# Tuning a minibinder against the flagellar chaperone FliS

The target was FliS from an unclassified Oleiphilus, a secretion chaperone that holds flagellin before its export.

Target sequence: MKALNQYAAVNTQTSVVDVDRHKLIQLLYDGALDRINTAKARIQAKDYEAKNKLISKTIDILAGLRSFIDDSQSSELAENLTQLYTYCENRLLEANMKNDIAILEEVASHIHTVRDGWVGIRNEVLEKDLV

Starting 77-residue minibinder: MKSRKEELFELIEEMIKNPEKKDEVLPALYRFVEGVKKGEEDSEEVIEEFRERAEKLKEAGNKGIASFIFAILSVIS

Computed backbone of the complex, before any changes:
């Protein structure tokens, strides 16, 4: 709940520009999830070259998200997100070395949680603007 | 006449000089990526130029924005 309060504070002013910025971050979360799910299928098919590329792309997406955290507002949310992205990047490296689908599922669950929180804040703000 | 791609990278160069421009760059990136997904831009051309530009930005020490462009490449490729 504390992380969602910090998200709500960031999105208290909704405009067309703010919506497009929010959608870009959602696109990155969705892109990471899609690549993780495809990588699981590539491991099952023993297509390790494709799996390597997909995991590498997922790591790049998470690194991009991490690099854009606004450190001008040192907050508990920013620190927690940095730690989560770093953890997931390291777990993905291990999953890639071991072809470990369970690790991919763990990372996907973390990204799902953050993605759902991100989307939920946007929907709540948009509904309030109609008032 | 400037293309949407040229306008986007001009904004990125302005943001490097003036970090307050970040709020203009992210929405422009979103709109540009959506155009690529809808076929309004040649995806092979975009991927090649984004890669070249991101590498140059990284070499110049602008690692944050370079990393973000690499993330975009990973979504559109």
């Amino acid at each position: 709940m504390k992380a969602l309060n910090q998200y709500a504070a960031v999105n208290t002013q909704t405009s067309v520009v703010d919506v497009d910025r929010h959608k870009l971050i959602q696109l990155l979360y969705d892109g990471a999830l899609d690549r993780i799910n495809t990588a699981k299928a590539r491991i099952q098919a023993k297509d390790y070259e494709a799996k390597n590329k997909l995991i590498s792309k997922t790591i790049d997406i998470l690194a991009g998200l991490r690099s854009f955290i606004d450190d001008s507002q040192s907050s508990e949310l920013a620190e927690n997100l940095t730690q989560l992205y770093t953890y997931c990047e390291n777990r993905l490296l291990e999953a890639n070395m071991k072809n470990d689908i369970a690790i991919l599922e763990e990372v996907a669950s973390h990204i799902h949680t953050v993605r759902d929180g991100w989307v939920g804040i946007r929907n709540e703000v948009l509904e309030k603007d109609l008032v | 006449m400037k293309s949407r791609k040229e306008e986007l990278f001009e904004l990125i160069e302005e943001m490097i000089k003036n970090p307050e421009k970040k709020d203009e760059v992210l929405p422009a990136l979103y709109r540009f990526v959506e155009g690529v997904k809808k076929g309004e831009e040649d995806s092979e051309e975009v991927i090649e130029e984004f890669r070249e530009r991101a590498e140059k930005l990284k070499e110049a020490g602008n690692k944050g924005i370079a990393s973000f462009i690499f993330a975009i490449l990973s979504v559109i490729s």

The site was mostly helical, with hydrophobic target residues L24, L27, L28, I61 and F68 bordered by charged ones, including D20, R21, R35, K57 and D60. All structures and binding outcomes here were computed, not measured. Each round mutated the parent, the best design so far, and was compared with it.

## Round 1: K22L, Y30F, A71L

Binder K22 lay against target F68 and hydrogen-bonded to its backbone, near target R21. Binder Y30 contacted target D20, K23 and L24, and binder A71 met target I61. Together, the mutations were predicted to be strongly detrimental. The variant had no reliable pose, and no single mutation could be blamed.

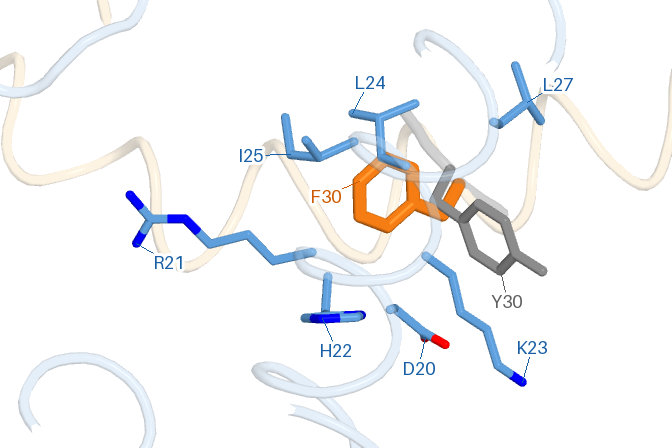
Y30F laid onto the parent's pose near target D20, K23 and L24, with the old side chain gray, the new one orange and target residues blue. Only one of the repeated predictions is pictured each time, with dashes for its possible hydrogen bonds; the text counts only contacts that most of the models share.

## Round 2: S74A

Binder S74 rested on target K57 and I61, its backbone hydrogen-bonded to target R35. With alanine there, predicted affinity fell. Those contacts survived, but binder K22 and S67 lost hydrogen bonds to the backbones of target F68 and A63. The local contacts did not explain the drop.

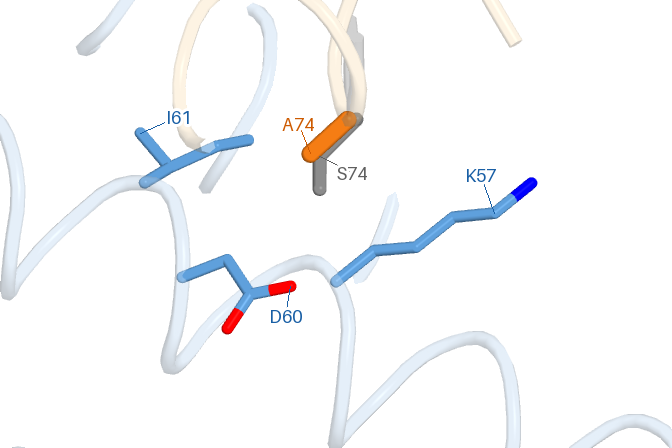
S74A beside target K57, D60 and I61.

## Round 3: S77F

The binder's last residue, S77, grazed target R35 and K57. Phenylalanine was expected to leave it binding less tightly. The ring only brushed target K57, and amid other shifts binder D23 lost its salt bridge to target R21. This charged edge may have offered a ring little shelter.

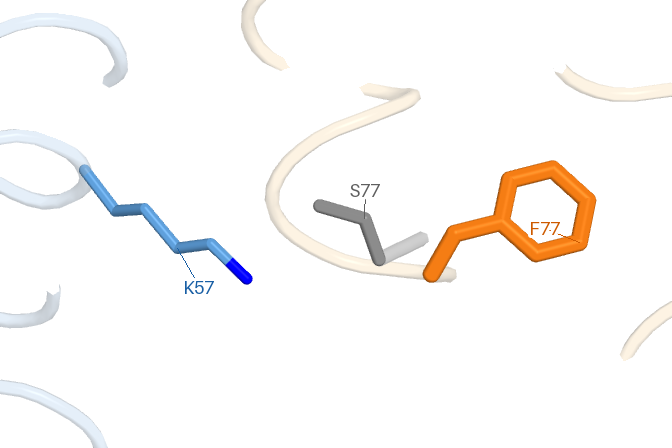
S77F beside target K57.

## Round 4: I65V

Binder I65 leaned on target F68. The valine variant showed a loss of predicted affinity. It made no lasting target contact, probably because valine, a carbon shorter, fell short of the ring.

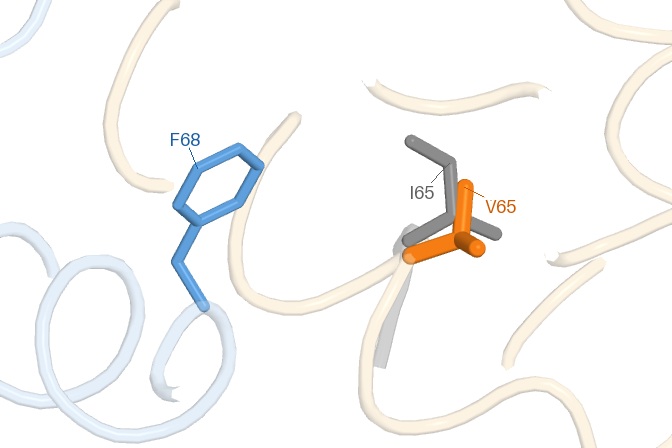
I65V beside target F68.

## Round 5: Y30F

Binder Y30, lying against target D20, K23 and L24, now changed alone. Removing its hydroxyl badly hurt modeled binding and left no dependable pose. This mutation could therefore have been enough to account for round 1. The hydroxyl may suit its charged surroundings, although the parent showed no hydrogen bond from it.

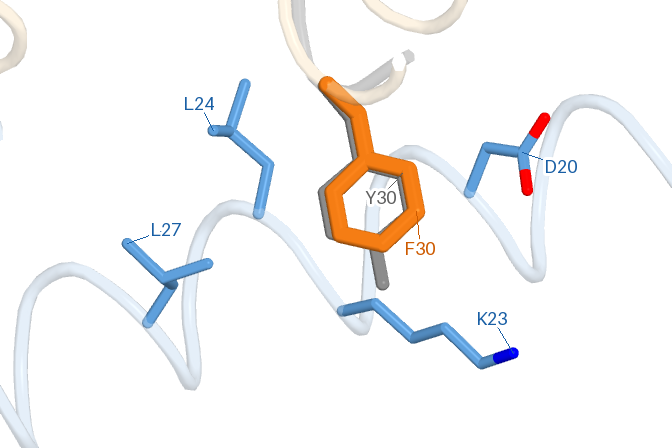
Y30F with target D20, K23, L24 and L27.

## Round 6: L26E, Y30F, F70M

Binder L26 nestled against target R21, L24 and F68, binder Y30 covered target D20, K23 and L24, and binder F70 skimmed target D60. Carrying these mutations, the binder was predicted to bind far worse than the parent. No convincing pose emerged. Burying glutamate is generally costly, but Y30F alone had already produced such a result.

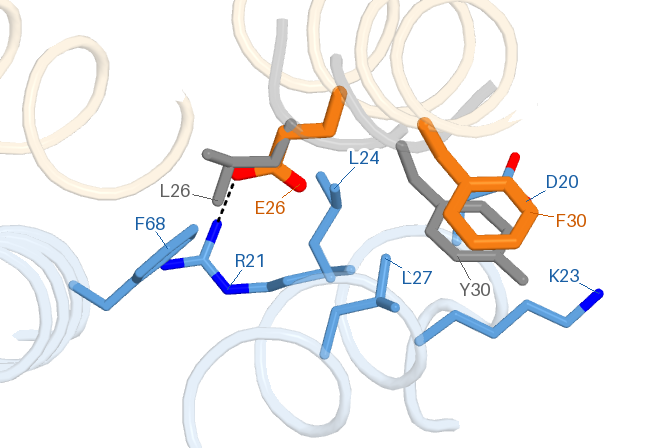
Y30F and L26E with target D20, R21, K23, L24, L27 and F68.

## Round 7: F68T

Binder F68 sat against target L24, L28, G64 and the target's own F68. Threonine was predicted to be detrimental. It kept target F68 and hydrogen-bonded to target S67, but lost the rest. It was probably too short and polar for this hydrophobic patch.

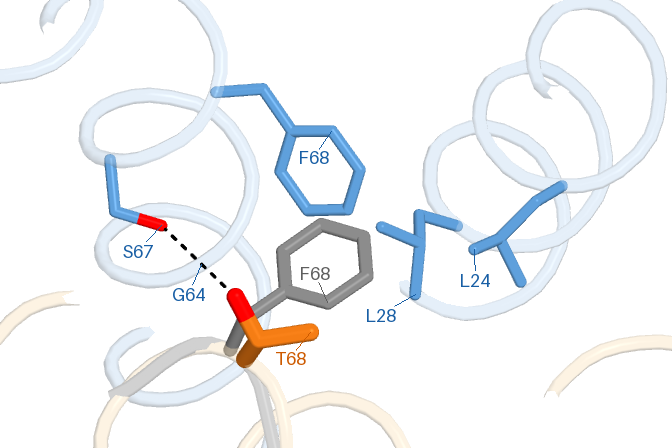
F68T with target L24, L28, G64, S67 and F68.

## Round 8: K22R, A71I, V75M

Binder K22 engaged target F68, and binder A71 touched target I61. Binder V75 contacted target L27, L28 and I61, with a backbone hydrogen bond to target R35. When the three mutations went in, predicted affinity fell sharply. The model found no trustworthy pose. Larger side chains may have crowded the interface, but none was tested alone.

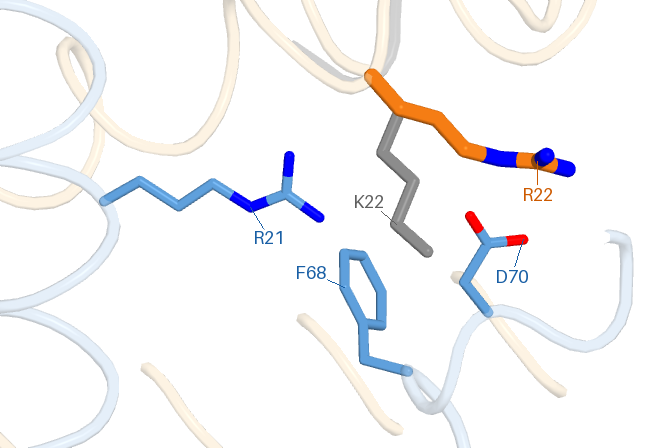
K22R laid onto the parent's pose near target R21, F68 and D70.

## Round 9: S77Y

Binder S77, in light contact with target R35 and K57, became tyrosine. The computed result was looser binding. A backbone hydrogen bond to target K57 appeared, while binder S67 lost its bond to target A63. As with phenylalanine, a bulky ring seemed unsuited to this terminus.

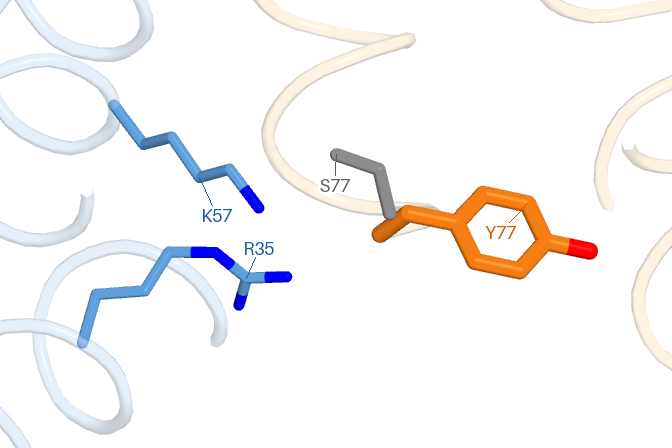
S77Y beside target R35 and K57.

## Round 10: F68M

Binder F68, against target L24, L28, G64 and F68, became methionine. The variant gave a large gain in predicted affinity and became the parent.

Methionine gave up target L24 but, unlike threonine, retained target L28 and G64 as well as F68. Its flexible, nonpolar chain perhaps fitted better than a rigid ring. The gain came even though binder K22 and S67 lost their hydrogen bonds to the target backbone.

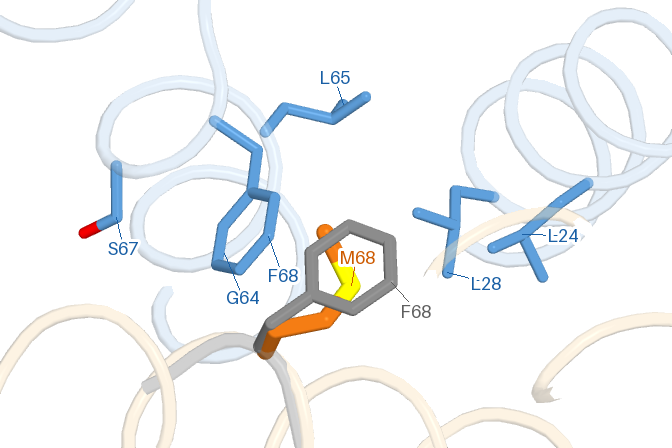
F68M with target L24, L28, G64, L65, S67 and F68.

## Round 11: P27A

In the new parent, binder P27 touched target D18 and R21. Alanine helped modeled binding and was carried forward. It settled against target V17 and D20, while binder D23 packed against target R21. Replacing proline restores a backbone NH, which may have let the binder's second helix sit more comfortably.

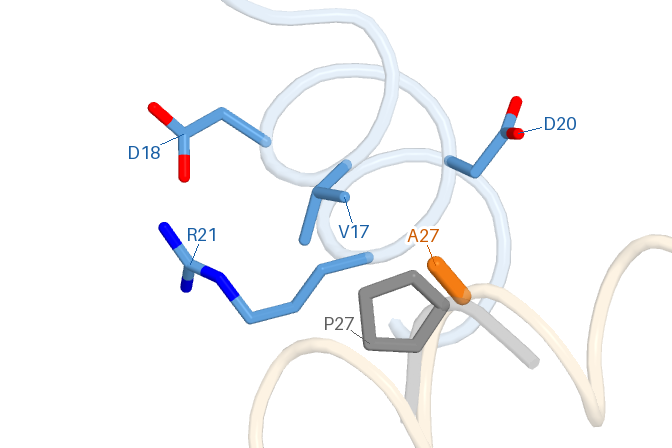
P27A with target V17, D18, D20 and R21.

## Round 12: A27Q, S67T, S74R

Binder A27 contacted target V17 and D20, and binder S67 brushed target D60, A63, G64 and S67. Binder S74 retained its earlier contacts and now also hydrogen-bonded to target D60. With these mutations, the binder was predicted to bind much worse than the parent.

Glutamine only grazed target V17 and D20, and threonine met target A63 and S67. Arginine formed a salt bridge with target D60 but left target I61. Lost packing may have outweighed the new charge pair, though the effects could not be separated.

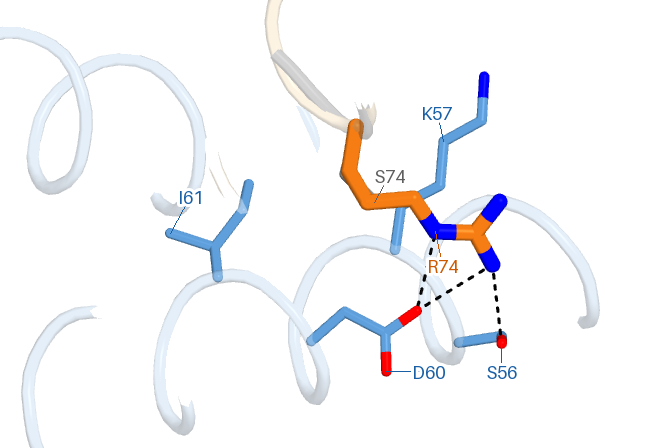
S74R with target S56, K57, D60 and I61.

## Round 13: Y30L

Binder Y30 now reached target L27 as well as D20, K23 and L24. Leucine was predicted to be highly detrimental. It kept the other contacts but missed target L27. Together with Y30F, this suggested that hydrophobicity alone was not enough here.

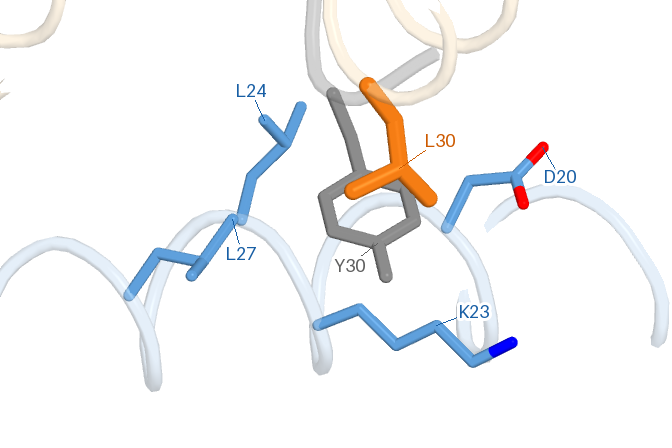
Y30L with target D20, K23, L24 and L27.

## Round 14: M15F, I69V, F70M

Binder M15 and I69 had no lasting target contacts, and binder F70 skimmed target D60. With all three mutated, predicted affinity rose, and the variant became the parent.

Binder F15 reached target F68, and binder K22 regained its hydrogen bond to that residue's backbone. Binder V69 stayed off the target, while M70 still only grazed target D60. The new aromatic contact was a plausible contributor, but the credit belonged to the set.

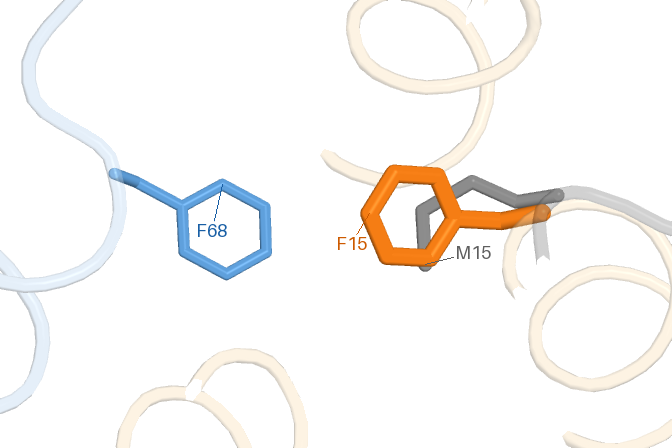
M15F beside target F68.

## Round 15: D23N

Binder D23 packed and formed a salt bridge with target R21, but also lay near the negative target D18. Asparagine was expected to bind about as tightly, so the parent stayed. Only the packing remained, and the lost attraction and lost repulsion may have canceled.

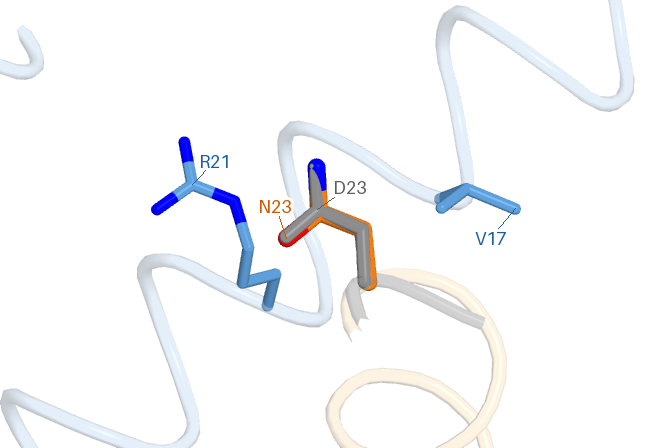
D23N with target V17 and R21.

## Round 16: S3T

Binder S3, in a loop, made no persistent target contact. The threonine variant roughly matched the parent in predicted affinity and was not kept. It too stayed clear of the target, which likely explained the tie.

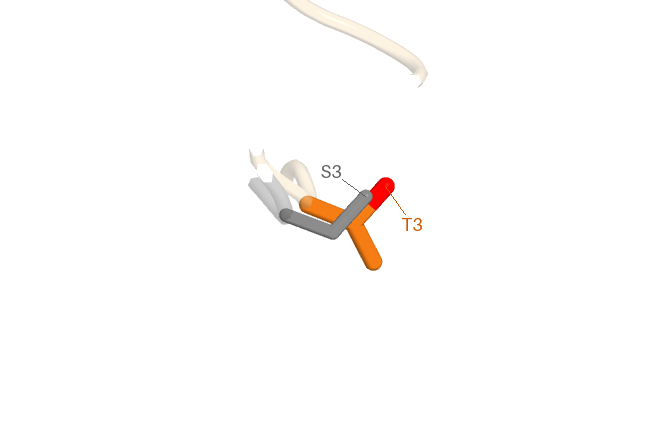
S3T, with no target residue close enough to draw.

## Round 17: D23N, R51E, S74A

Binder D23 paired with target R21, binder R51 had no regular target partner, and binder S74 engaged target R35, K57, D60 and I61. The combination neither helped nor hurt modeled binding appreciably, and the parent stayed.

The salt bridge to target R21 and the hydrogen bond to target D60 disappeared, while binder E51 made no lasting contact. The cost of S74A in round 2 thus seemed to depend on the parent or on accompanying mutations.

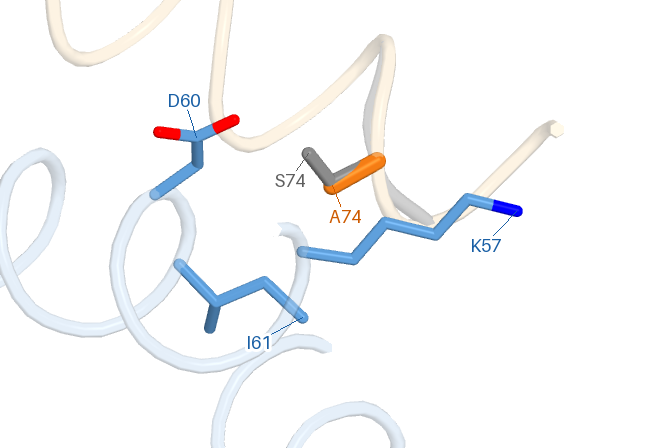
S74A beside target K57, D60 and I61.

## Round 18: Y30K

Binder Y30 spanned target D20, K23, L24 and L27. Carrying lysine instead, the binder was predicted to bind far worse than the parent. Lysine formed a salt bridge with target D20, but sat near the positive target K23 and missed target L27. Tyrosine apparently offered a blend of shape and polarity that no tested replacement matched.

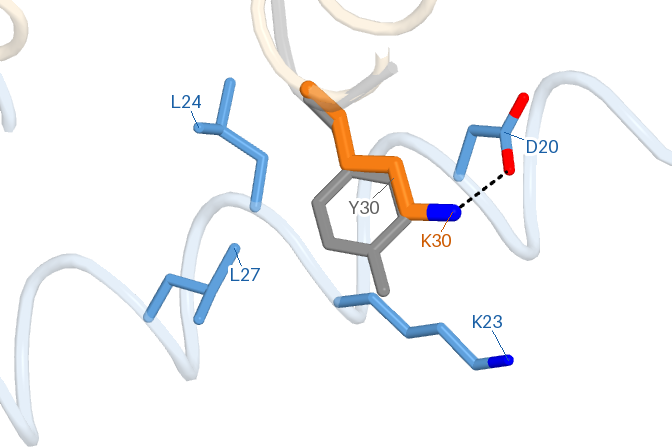
Y30K with target D20, K23, L24 and L27.

## The final design

The best design came from round 14 and carried M15F, P27A, F68M, I69V and F70M. It had a confidently modeled interface and was predicted to bind far better than the start.

Final sequence: MKSRKEELFELIEEFIKNPEKKDEVLAALYRFVEGVKKGEEDSEEVIEEFRERAEKLKEAGNKGIASMVMAILSVIS

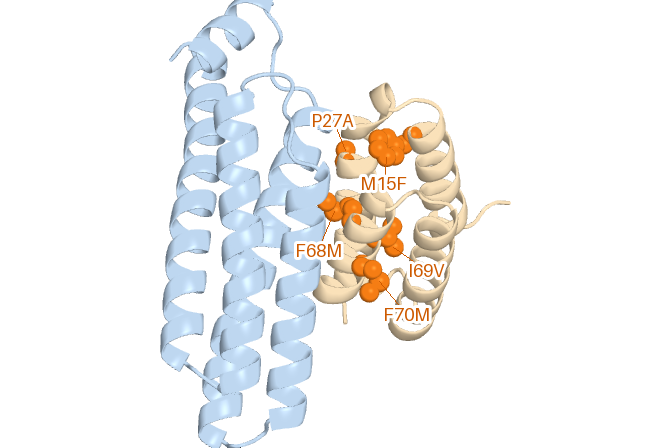
The final complex, with the target pale blue, the binder pale orange and side chains that differ from the start as orange spheres.

## What the target wants from a binder

The predictions favored nonpolar packing from the binder's second and fourth helices. Binder position 68 did best with flexible methionine against target L28, G64 and F68. Position 30 needed tyrosine across target D20, K23, L24 and L27, and position 27 preferred alanine to proline. Isoleucine at 65 reached target F68, as did phenylalanine at 15, though the latter was tested only in combination. Binder K22, L26, A71 and V75 also lined the interface, but were never mutated singly.

The predictions argued against replacing binder Y30, shortening I65, putting threonine at 68 or adding a ring at 77. Serine was the safer choice at 74, while the charge at 23 was dispensable. Variants that gained a salt bridge but gave up hydrophobic contact were predicted to bind worse.